The target was a glutaredoxin domain-containing protein from Suillineae.

Target sequence: MLSQIYRSISSRFPSLSSSVHTSSASRMNDKDIKEFVENNLKDNGLVVFIRTSPSCYYCQQALRFLRDNPELDGKSVDLSETGSQQAIISYLGSLPGSAATFPRVFVNTKLIGGYSDMNDLGASGIKTMLHKA

Starting nanobody, numbered sequentially along the chain: QVQLQESGGGLVQPGGSLRLSCAASGFSFSDFDMYWVRQAPEKGLEWVSTITSDGPIAYYKDSVKGRFTVSRDNAKNTLYLQMNSLKPEDAAQYYCAKDGNDMYALRDSKDSRGQGTQVTVSS

This is the structural model for those sequences.
């Protein structure tokens, strides 16, 4: 059950209270989690869910990949800023063929895996997938 | 060289309990997220649980939530999985894995995990 005592919930997406603050934001319920993920996926071709707290080496590598390949117009979503990191990654990990690991990489709303899967496809592979949409 | 060794599997009746262990060496254990995955004979690798290096924070596949508990002892370089209320569908070869393995996409990867430990649940 997702519940939390919270000082403010004024911005559910992408800022539940503060983008740089350890949030005590109220926890999203199951419907809110699904909506959060789906909204990020429907508006962007390439989406990478990451964490920055606790530290995540392969999240940093994924961010570098996005920086080095700006033509892909990829979006990173930092789950540490949501106040619901644990619930969101557990939801992502429960998707078919998935795991609760970071990062989680989606192309055209479909999970392709993590950083190693992104890196194996490379920028040209992902670009090809994006054009088939 | 990363080395992982799973133990603690066995034969148990439905509703029983087992505690799996994963002894790790060859890397700085406390710096890495650790995972439990499993593989049944007719299925690919299936993620079971993750525990982060920092915090630590635990995550579970929905079907095991409330029955399984992942933990780590960084002083002993050991990862654990306490499995309670075991069901026939939990029967599998269980593997631990270190962050950076390709197992999280459920790809067939044979080189990034230990040899596993068998959990058998028989009625």

All structures and binding outcomes here were predicted by computation, with no experimental measurements behind them.

Round 1 made p.Ala105Gly and p.Leu106Phe in the binder's CDR3, and predicted binding was essentially unchanged from the starting design, which remained the reference. Ala105 had only grazed target Asp117, Leu106 had no steady partner, and neither replacement held a contact. In the binder's framework, Trp47 lost its packing against target Gly93 at no evident cost.

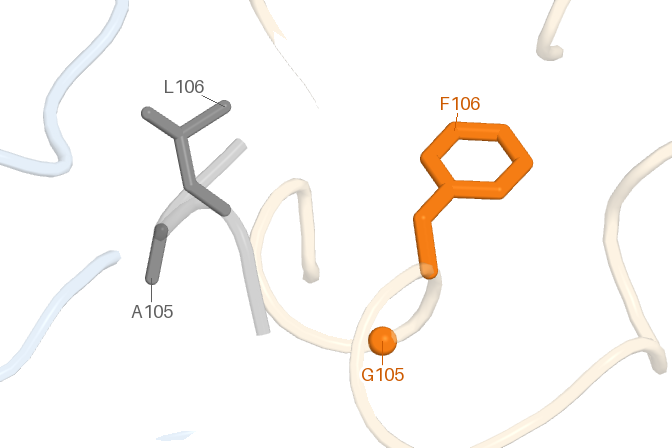
The changes p.Ala105Gly and p.Leu106Phe, with old side chains in gray and new in orange; target residues, blue in other close-ups, were too distant to draw. These views use one predicted model apiece and draw its polar contacts as dashes; the text follows the consensus of the predictions, so the two can differ.

In round 2, the CDR3 change p.Met103Ala was computed to be neutral. The methionine had made no lasting contact, and the alanine merely brushed target Gly97. The long side chain therefore seemed dispensable in this design, but trimming it brought no benefit and the reference stood.

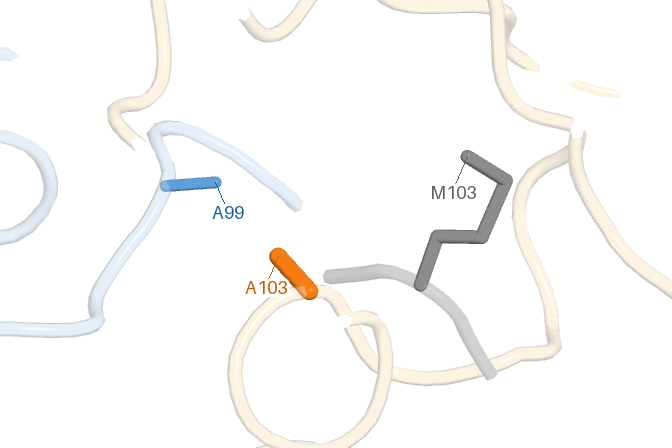
The change p.Met103Ala, shown with target Ala99.

Round 3 introduced p.Asp99Ile, also in CDR3, and predicted binding was greatly reduced. Binder Asp99 had rested against Tyr58 in a target helix, whereas the isoleucine variant could not be placed reliably on the target. The site may have needed a small, negatively charged side chain, although no dependable structure was available to show why.

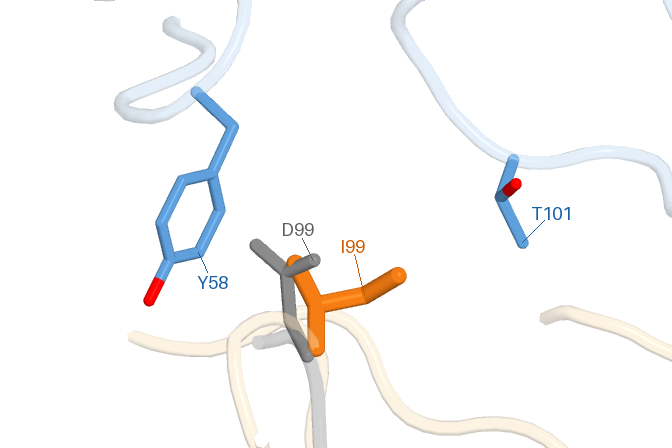
The change p.Asp99Ile, with target Tyr58 and Thr101.

Round 4 combined p.Asp99Lys with p.Tyr104Asn, and the pair underperformed badly in silico. In the reference, these CDR3 residues had met different patches of the target: Asp99 lay against Tyr58, and Tyr104 against Arg104 and Gly113. The variant gave no trustworthy binding arrangement. Either the charge reversal or the loss of the aromatic ring could have contributed, though round 3 cast suspicion on position 99.

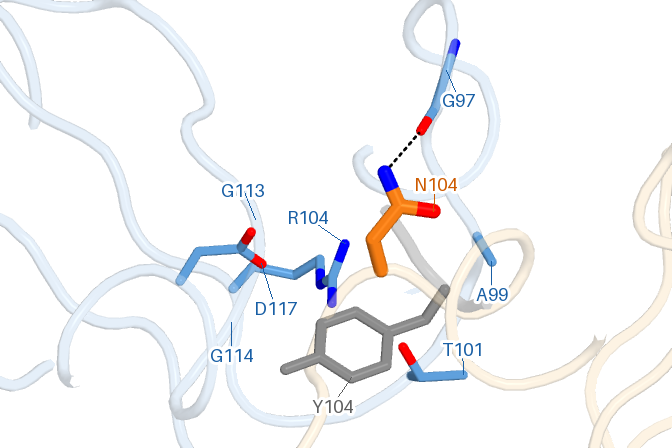
The change p.Tyr104Asn, with target residues including Arg104, Gly113 and Gly114.

With p.Leu106Ile in round 5, predicted binding stayed about level. Neither isomer engaged the target steadily from this CDR3 position. Elsewhere, binder Tyr59 gained a hydrogen bond to target Gln85 and lost its packing on target Ala100, a rearrangement that brought no net advantage.

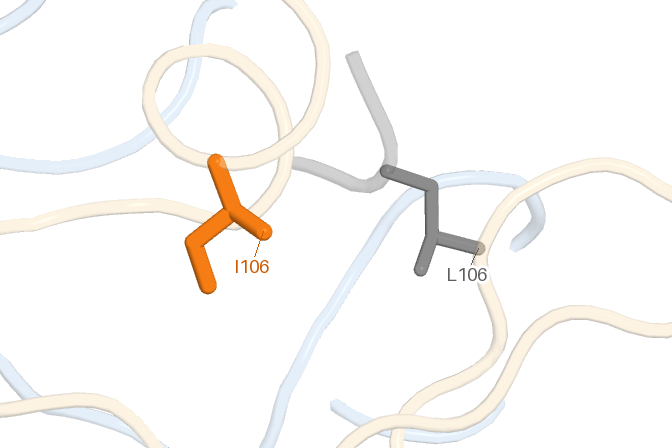
The change p.Leu106Ile, with no target residue near enough to draw.

Round 6 paired p.Ala58Lys in CDR2 with p.Asp99Leu in CDR3 and was computed to be unfavorable. The backbone of binder Ala58 had formed a hydrogen bond with target Gln86, and Asp99 had contacted target Tyr58. The variant's placement was too uncertain to follow either interaction. The result was consistent with a need for aspartate at position 99, but the effect of the lysine could not be separated out.

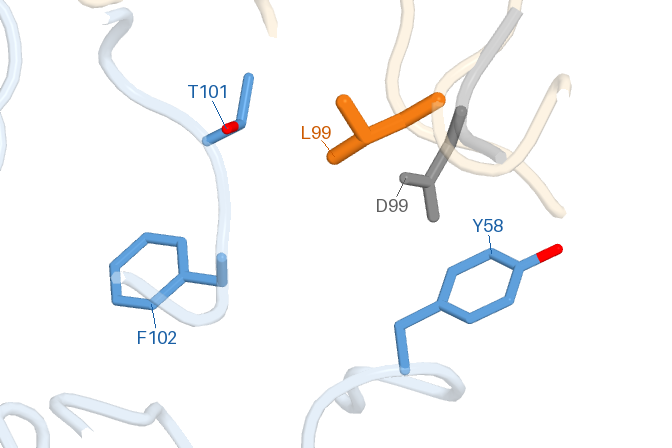
The change p.Asp99Leu, beside target Tyr58, Thr101 and Phe102.

In round 7, p.Tyr104Pro and p.Ala105Gly together performed on a par with the reference in silico. The binder's tyrosine had packed against target Arg104 and Gly113, while the proline kept only a glancing contact with Arg104. Gly105 skimmed target Asp117, as the alanine had. That aromatic packing apparently contributed little, which made position 99 the likelier source of the loss in round 4.

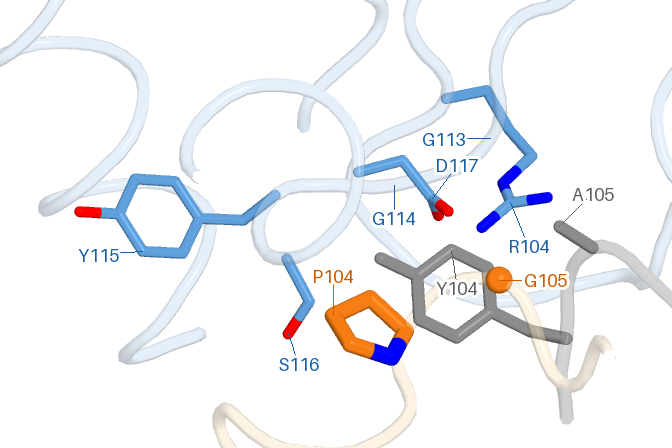
The changes p.Tyr104Pro and p.Ala105Gly, with target Arg104 and the stretch from Gly113 to Asp117.

Round 8 brought p.Asp54Ile in CDR2 and p.Asp99Trp in CDR3, and predicted binding fell sharply. The two binder aspartates had lain against target Pro54 and Tyr58, respectively. With both replaced by larger hydrophobic residues, no credible model of the complex emerged. Neither change was isolated, but every variant lacking Asp99 had shown the same uncertain placement.

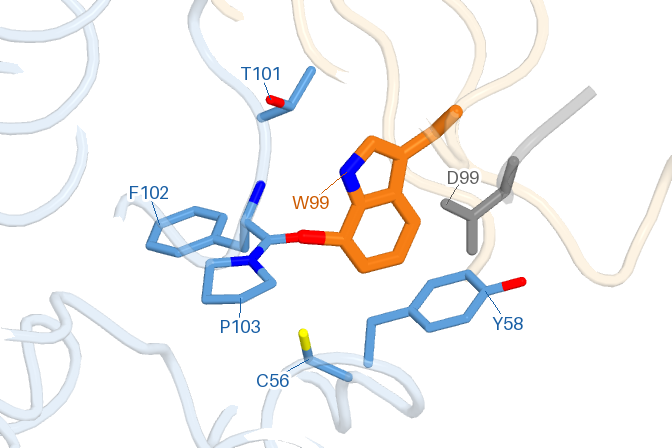
The change p.Asp99Trp, among target Cys56, Tyr58, Thr101, Phe102 and Pro103.

Round 9 tested p.Ala105Lys, which left predicted binding about the same. Where the alanine had just reached target Asp117, the longer, positively charged lysine formed a salt bridge with Asp120 in the same target helix. Surface salt bridges often return little once the costs of shedding water and ordering a flexible side chain are paid, and that may have applied here. The starting design was still the reference.

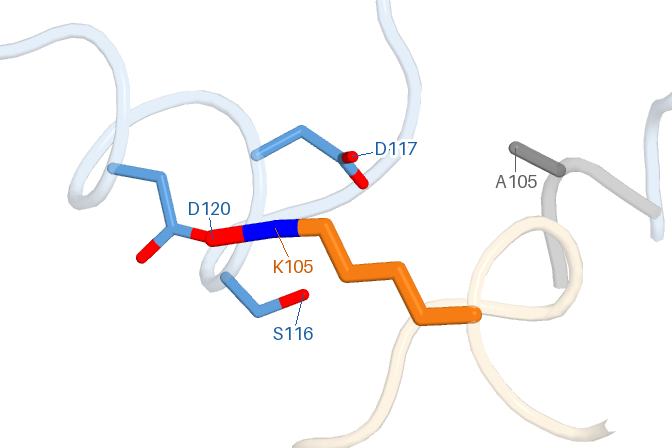
The change p.Ala105Lys, with target Ser116, Asp117 and Asp120.

In round 10, the CDR1 change p.Asp31Ile outperformed the reference in silico. The aspartate had no stable contact, and the isoleucine itself only brushed target Tyr57. More happened around it: binder Phe32 now packed against target Tyr57 and binder Lys98 formed a hydrogen bond with target Tyr58, while binder Trp47 lost contact with target Gly93. Exchanging a charge for a hydrophobic group probably helped the binder settle against the two aromatic rings. The change was carried forward in the new reference.

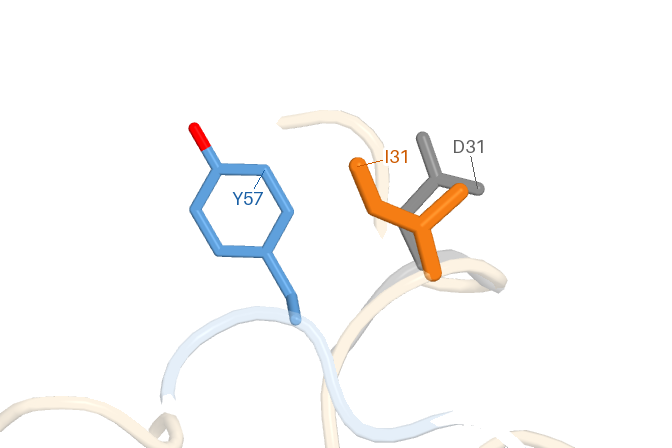
The change p.Asp31Ile, next to target Tyr57.

Round 11 added p.Ser53Pro and p.Ile57Glu in CDR2, a combination computed to be favorable. Binder Ile57 had packed against target Pro54; the glutamate preserved that contact, also lay against target Gln86 and formed a hydrogen bond with target Gln85. A glutamate can pack through its methylene groups while its carboxylate accepts a hydrogen bond from a glutamine amide, which plausibly suited this patch.

Binder Pro53, like the serine before it, made only light contact with target Arg51 and Ser55, though it may have stiffened the loop. A hydrogen bond from the backbone of binder Gly100 to target Ser116 was lost. The gain could not be assigned to either change alone, and both joined p.Asp31Ile in the reference.

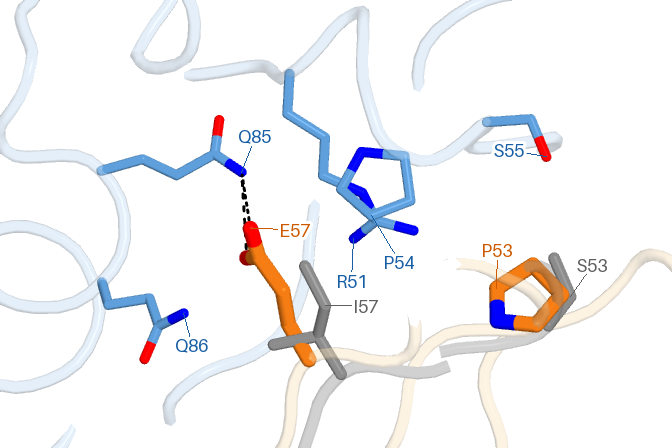
The changes p.Ile57Glu and p.Ser53Pro, with target Arg51, Pro54, Ser55, Gln85 and Gln86.

Round 12 made p.Asp54Tyr in CDR2, and predicted binding was greatly reduced. In the current reference, binder Asp54 packed against target Pro54 and was hydrogen-bonded to both the backbone and the side chain of target Ser55. The tyrosine made only marginal contact with those residues and lost the hydrogen bonding. A short carboxylate seemed to fit this target loop in a way that a bulky phenol could not reproduce.

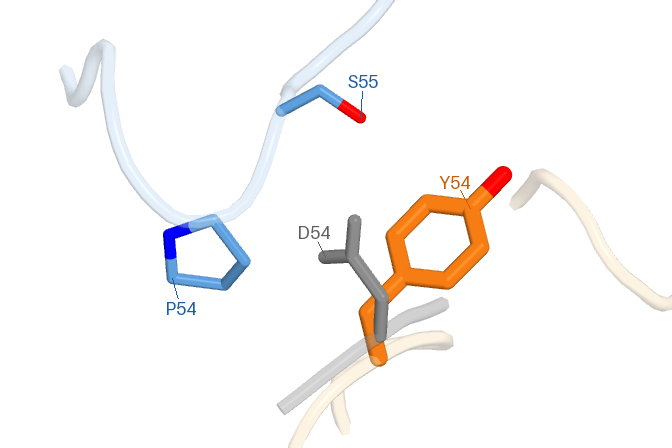
The change p.Asp54Tyr, beside target Pro54 and Ser55.

In round 13, p.Tyr35Trp in CDR1 and p.Glu57Gln in CDR2 together underperformed in silico. The tryptophan still lay against target Thr101, as the tyrosine had. The glutamine retained the contact with target Pro54 and the hydrogen bond to target Gln85, but no longer packed against target Gln86. That loss, the removal of the negative charge or the larger ring at position 35 might each have mattered.

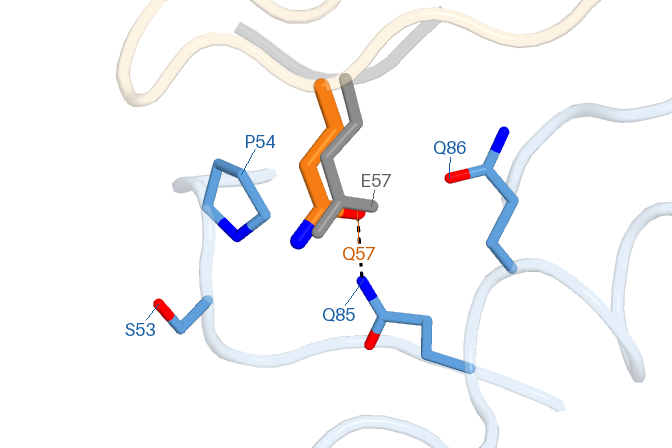
The change p.Glu57Gln, with target Ser53, Pro54, Gln85 and Gln86.

Round 14 introduced p.Asn101His and p.Met103Asn in CDR3, with no appreciable effect on predicted binding. Binder Asn101 had packed against target Gly114 and Ser116, and the histidine kept only Ser116. Binder Met103, which by now rested on target Ala99, gave way to an asparagine that scarcely reached it. These contacts appeared to bear little load, and neither change was kept.

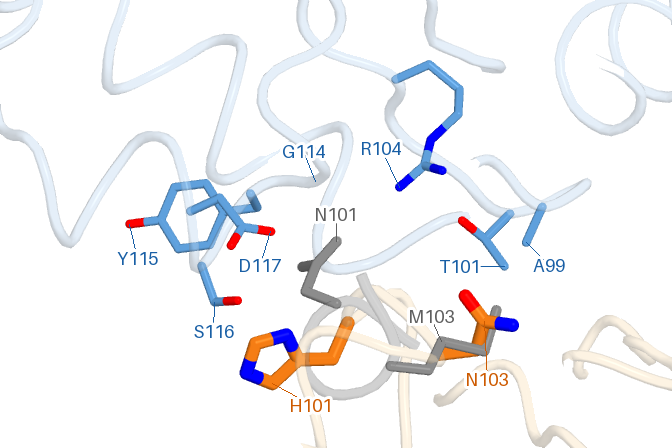
The changes p.Asn101His and p.Met103Asn, with target residues including Ala99, Gly114 and Ser116.

Round 15 coupled p.Glu57Tyr in CDR2 with p.Arg107Ser in CDR3 and was computed to be strongly unfavorable. The new tyrosine still met target Pro54 but lacked the glutamate's hydrogen bond to target Gln85 and its packing on Gln86. Nearby, binder Asp54 stopped packing against target Pro54. The serine gave up only the arginine's faint contact with target Asp120, so the disturbance in CDR2 was the more likely cause, although the changes were not tested separately.

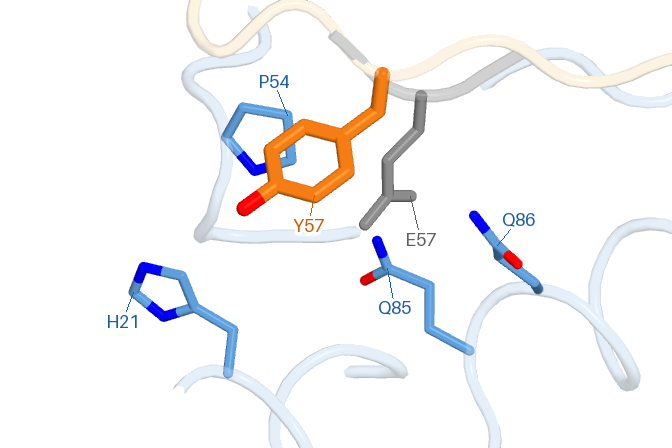
The change p.Glu57Tyr, with target His21, Pro54, Gln85 and Gln86.

In round 16, the CDR2 change p.Tyr59Arg underperformed by a wide margin in silico. The tyrosine had nestled against target Gln86, Ile89, Ala100 and Phe102, a largely nonpolar surface. The arginine kept only the Ala100 packing and formed hydrogen bonds to target Gln86 and Ser90, while binder Glu57 also gained one to Gln86. Meanwhile, binder Thr52 lost its packing on target Arg51, and binder Asp54 lost both its packing on target Pro54 and its bond to the Ser55 backbone. The added polar contacts apparently could not make up for the missing ring and the loosened loop.

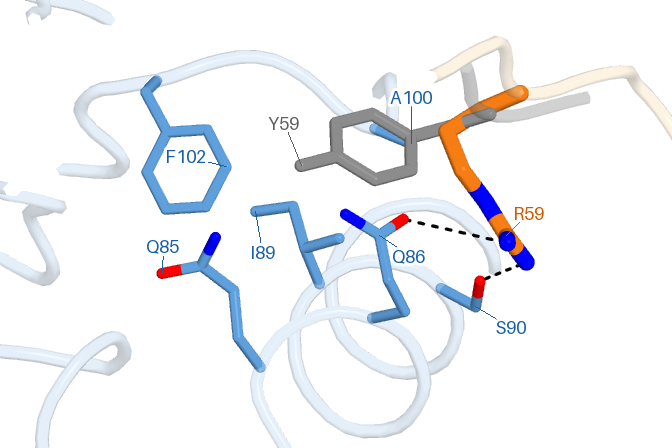
The change p.Tyr59Arg, among target Gln85, Gln86, Ile89, Ser90, Ala100 and Phe102.

Round 17 tested p.Thr52Gln in CDR2, and predicted binding dropped steeply. The threonine had fitted against target Arg51 and Pro54, whereas the glutamine retained only Arg51. Binder Asp54 also lost its packing on target Pro54 and its hydrogen bonds to target Ser55. The longer side chain probably displaced this neighbor, disrupting the same interactions that had been lost in round 12.

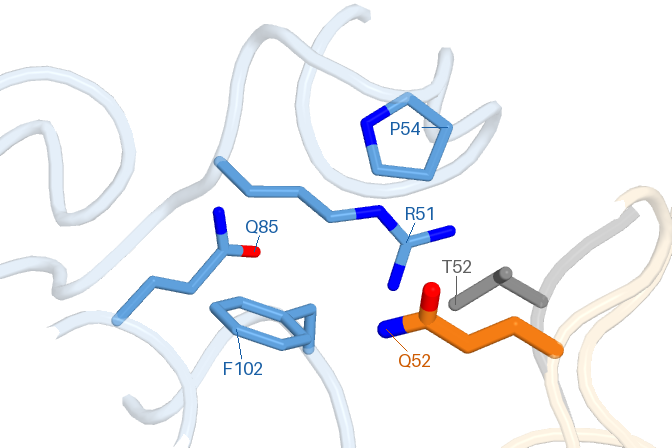
The change p.Thr52Gln, with target Arg51, Pro54, Gln85 and Phe102.

The best design overall was the reference from round 11, carrying p.Asp31Ile, p.Ser53Pro and p.Ile57Glu. It far outperformed the starting nanobody in silico, and its interface was modelled with moderate confidence.

Its sequence was: QVQLQESGGGLVQPGGSLRLSCAASGFSFSIFDMYWVRQAPEKGLEWVSTITPDGPEAYYKDSVKGRFTVSRDNAKNTLYLQMNSLKPEDAAQYYCAKDGNDMYALRDSKDSRGQGTQVTVSS

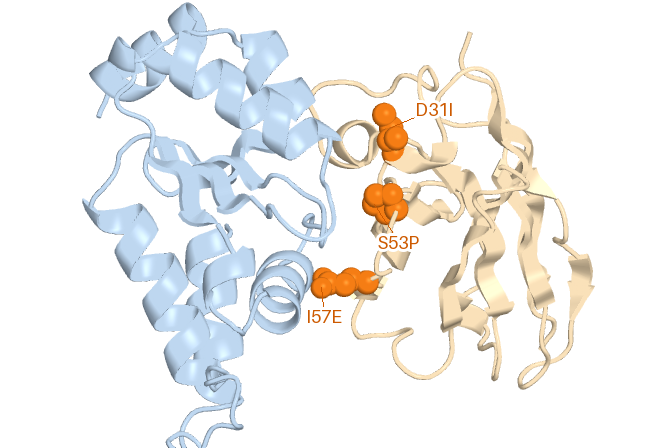
The whole final complex, with the target in pale blue, the binder in pale orange and the side chains that differed from the start as orange spheres.

Taken together, the predictions favored a binder whose CDR2 fitted closely against the target's Arg51 to Ser55 loop and the helix bearing Gln85, Gln86 and Ile89. On the binder, that meant a compact threonine at 52, a short hydrogen-bonding aspartate at 54, glutamate at 57 together with proline at 53, and an aromatic tyrosine at 59. Near target Tyr57 and Tyr58, they favored a hydrophobic isoleucine at binder position 31, accompanied by contacts from Phe32 and Lys98, and retention of aspartate at 99.

The best model also kept a salt bridge from binder Asp33 to target Arg51, packing of binder Tyr35 on target Thr101, and contacts from binder Trp47 and Thr50 around target Ala100, though none of these positions was tested alone. Binder positions 101 and 103 to 106 tolerated several substitutions without predicted gain, even when a salt bridge formed. The predictions argued against larger side chains at 52 and 54, hydrophobic or positive residues at 99, trading the ring at 59 for arginine's polar contacts and, less certainly, giving up the glutamate at 57.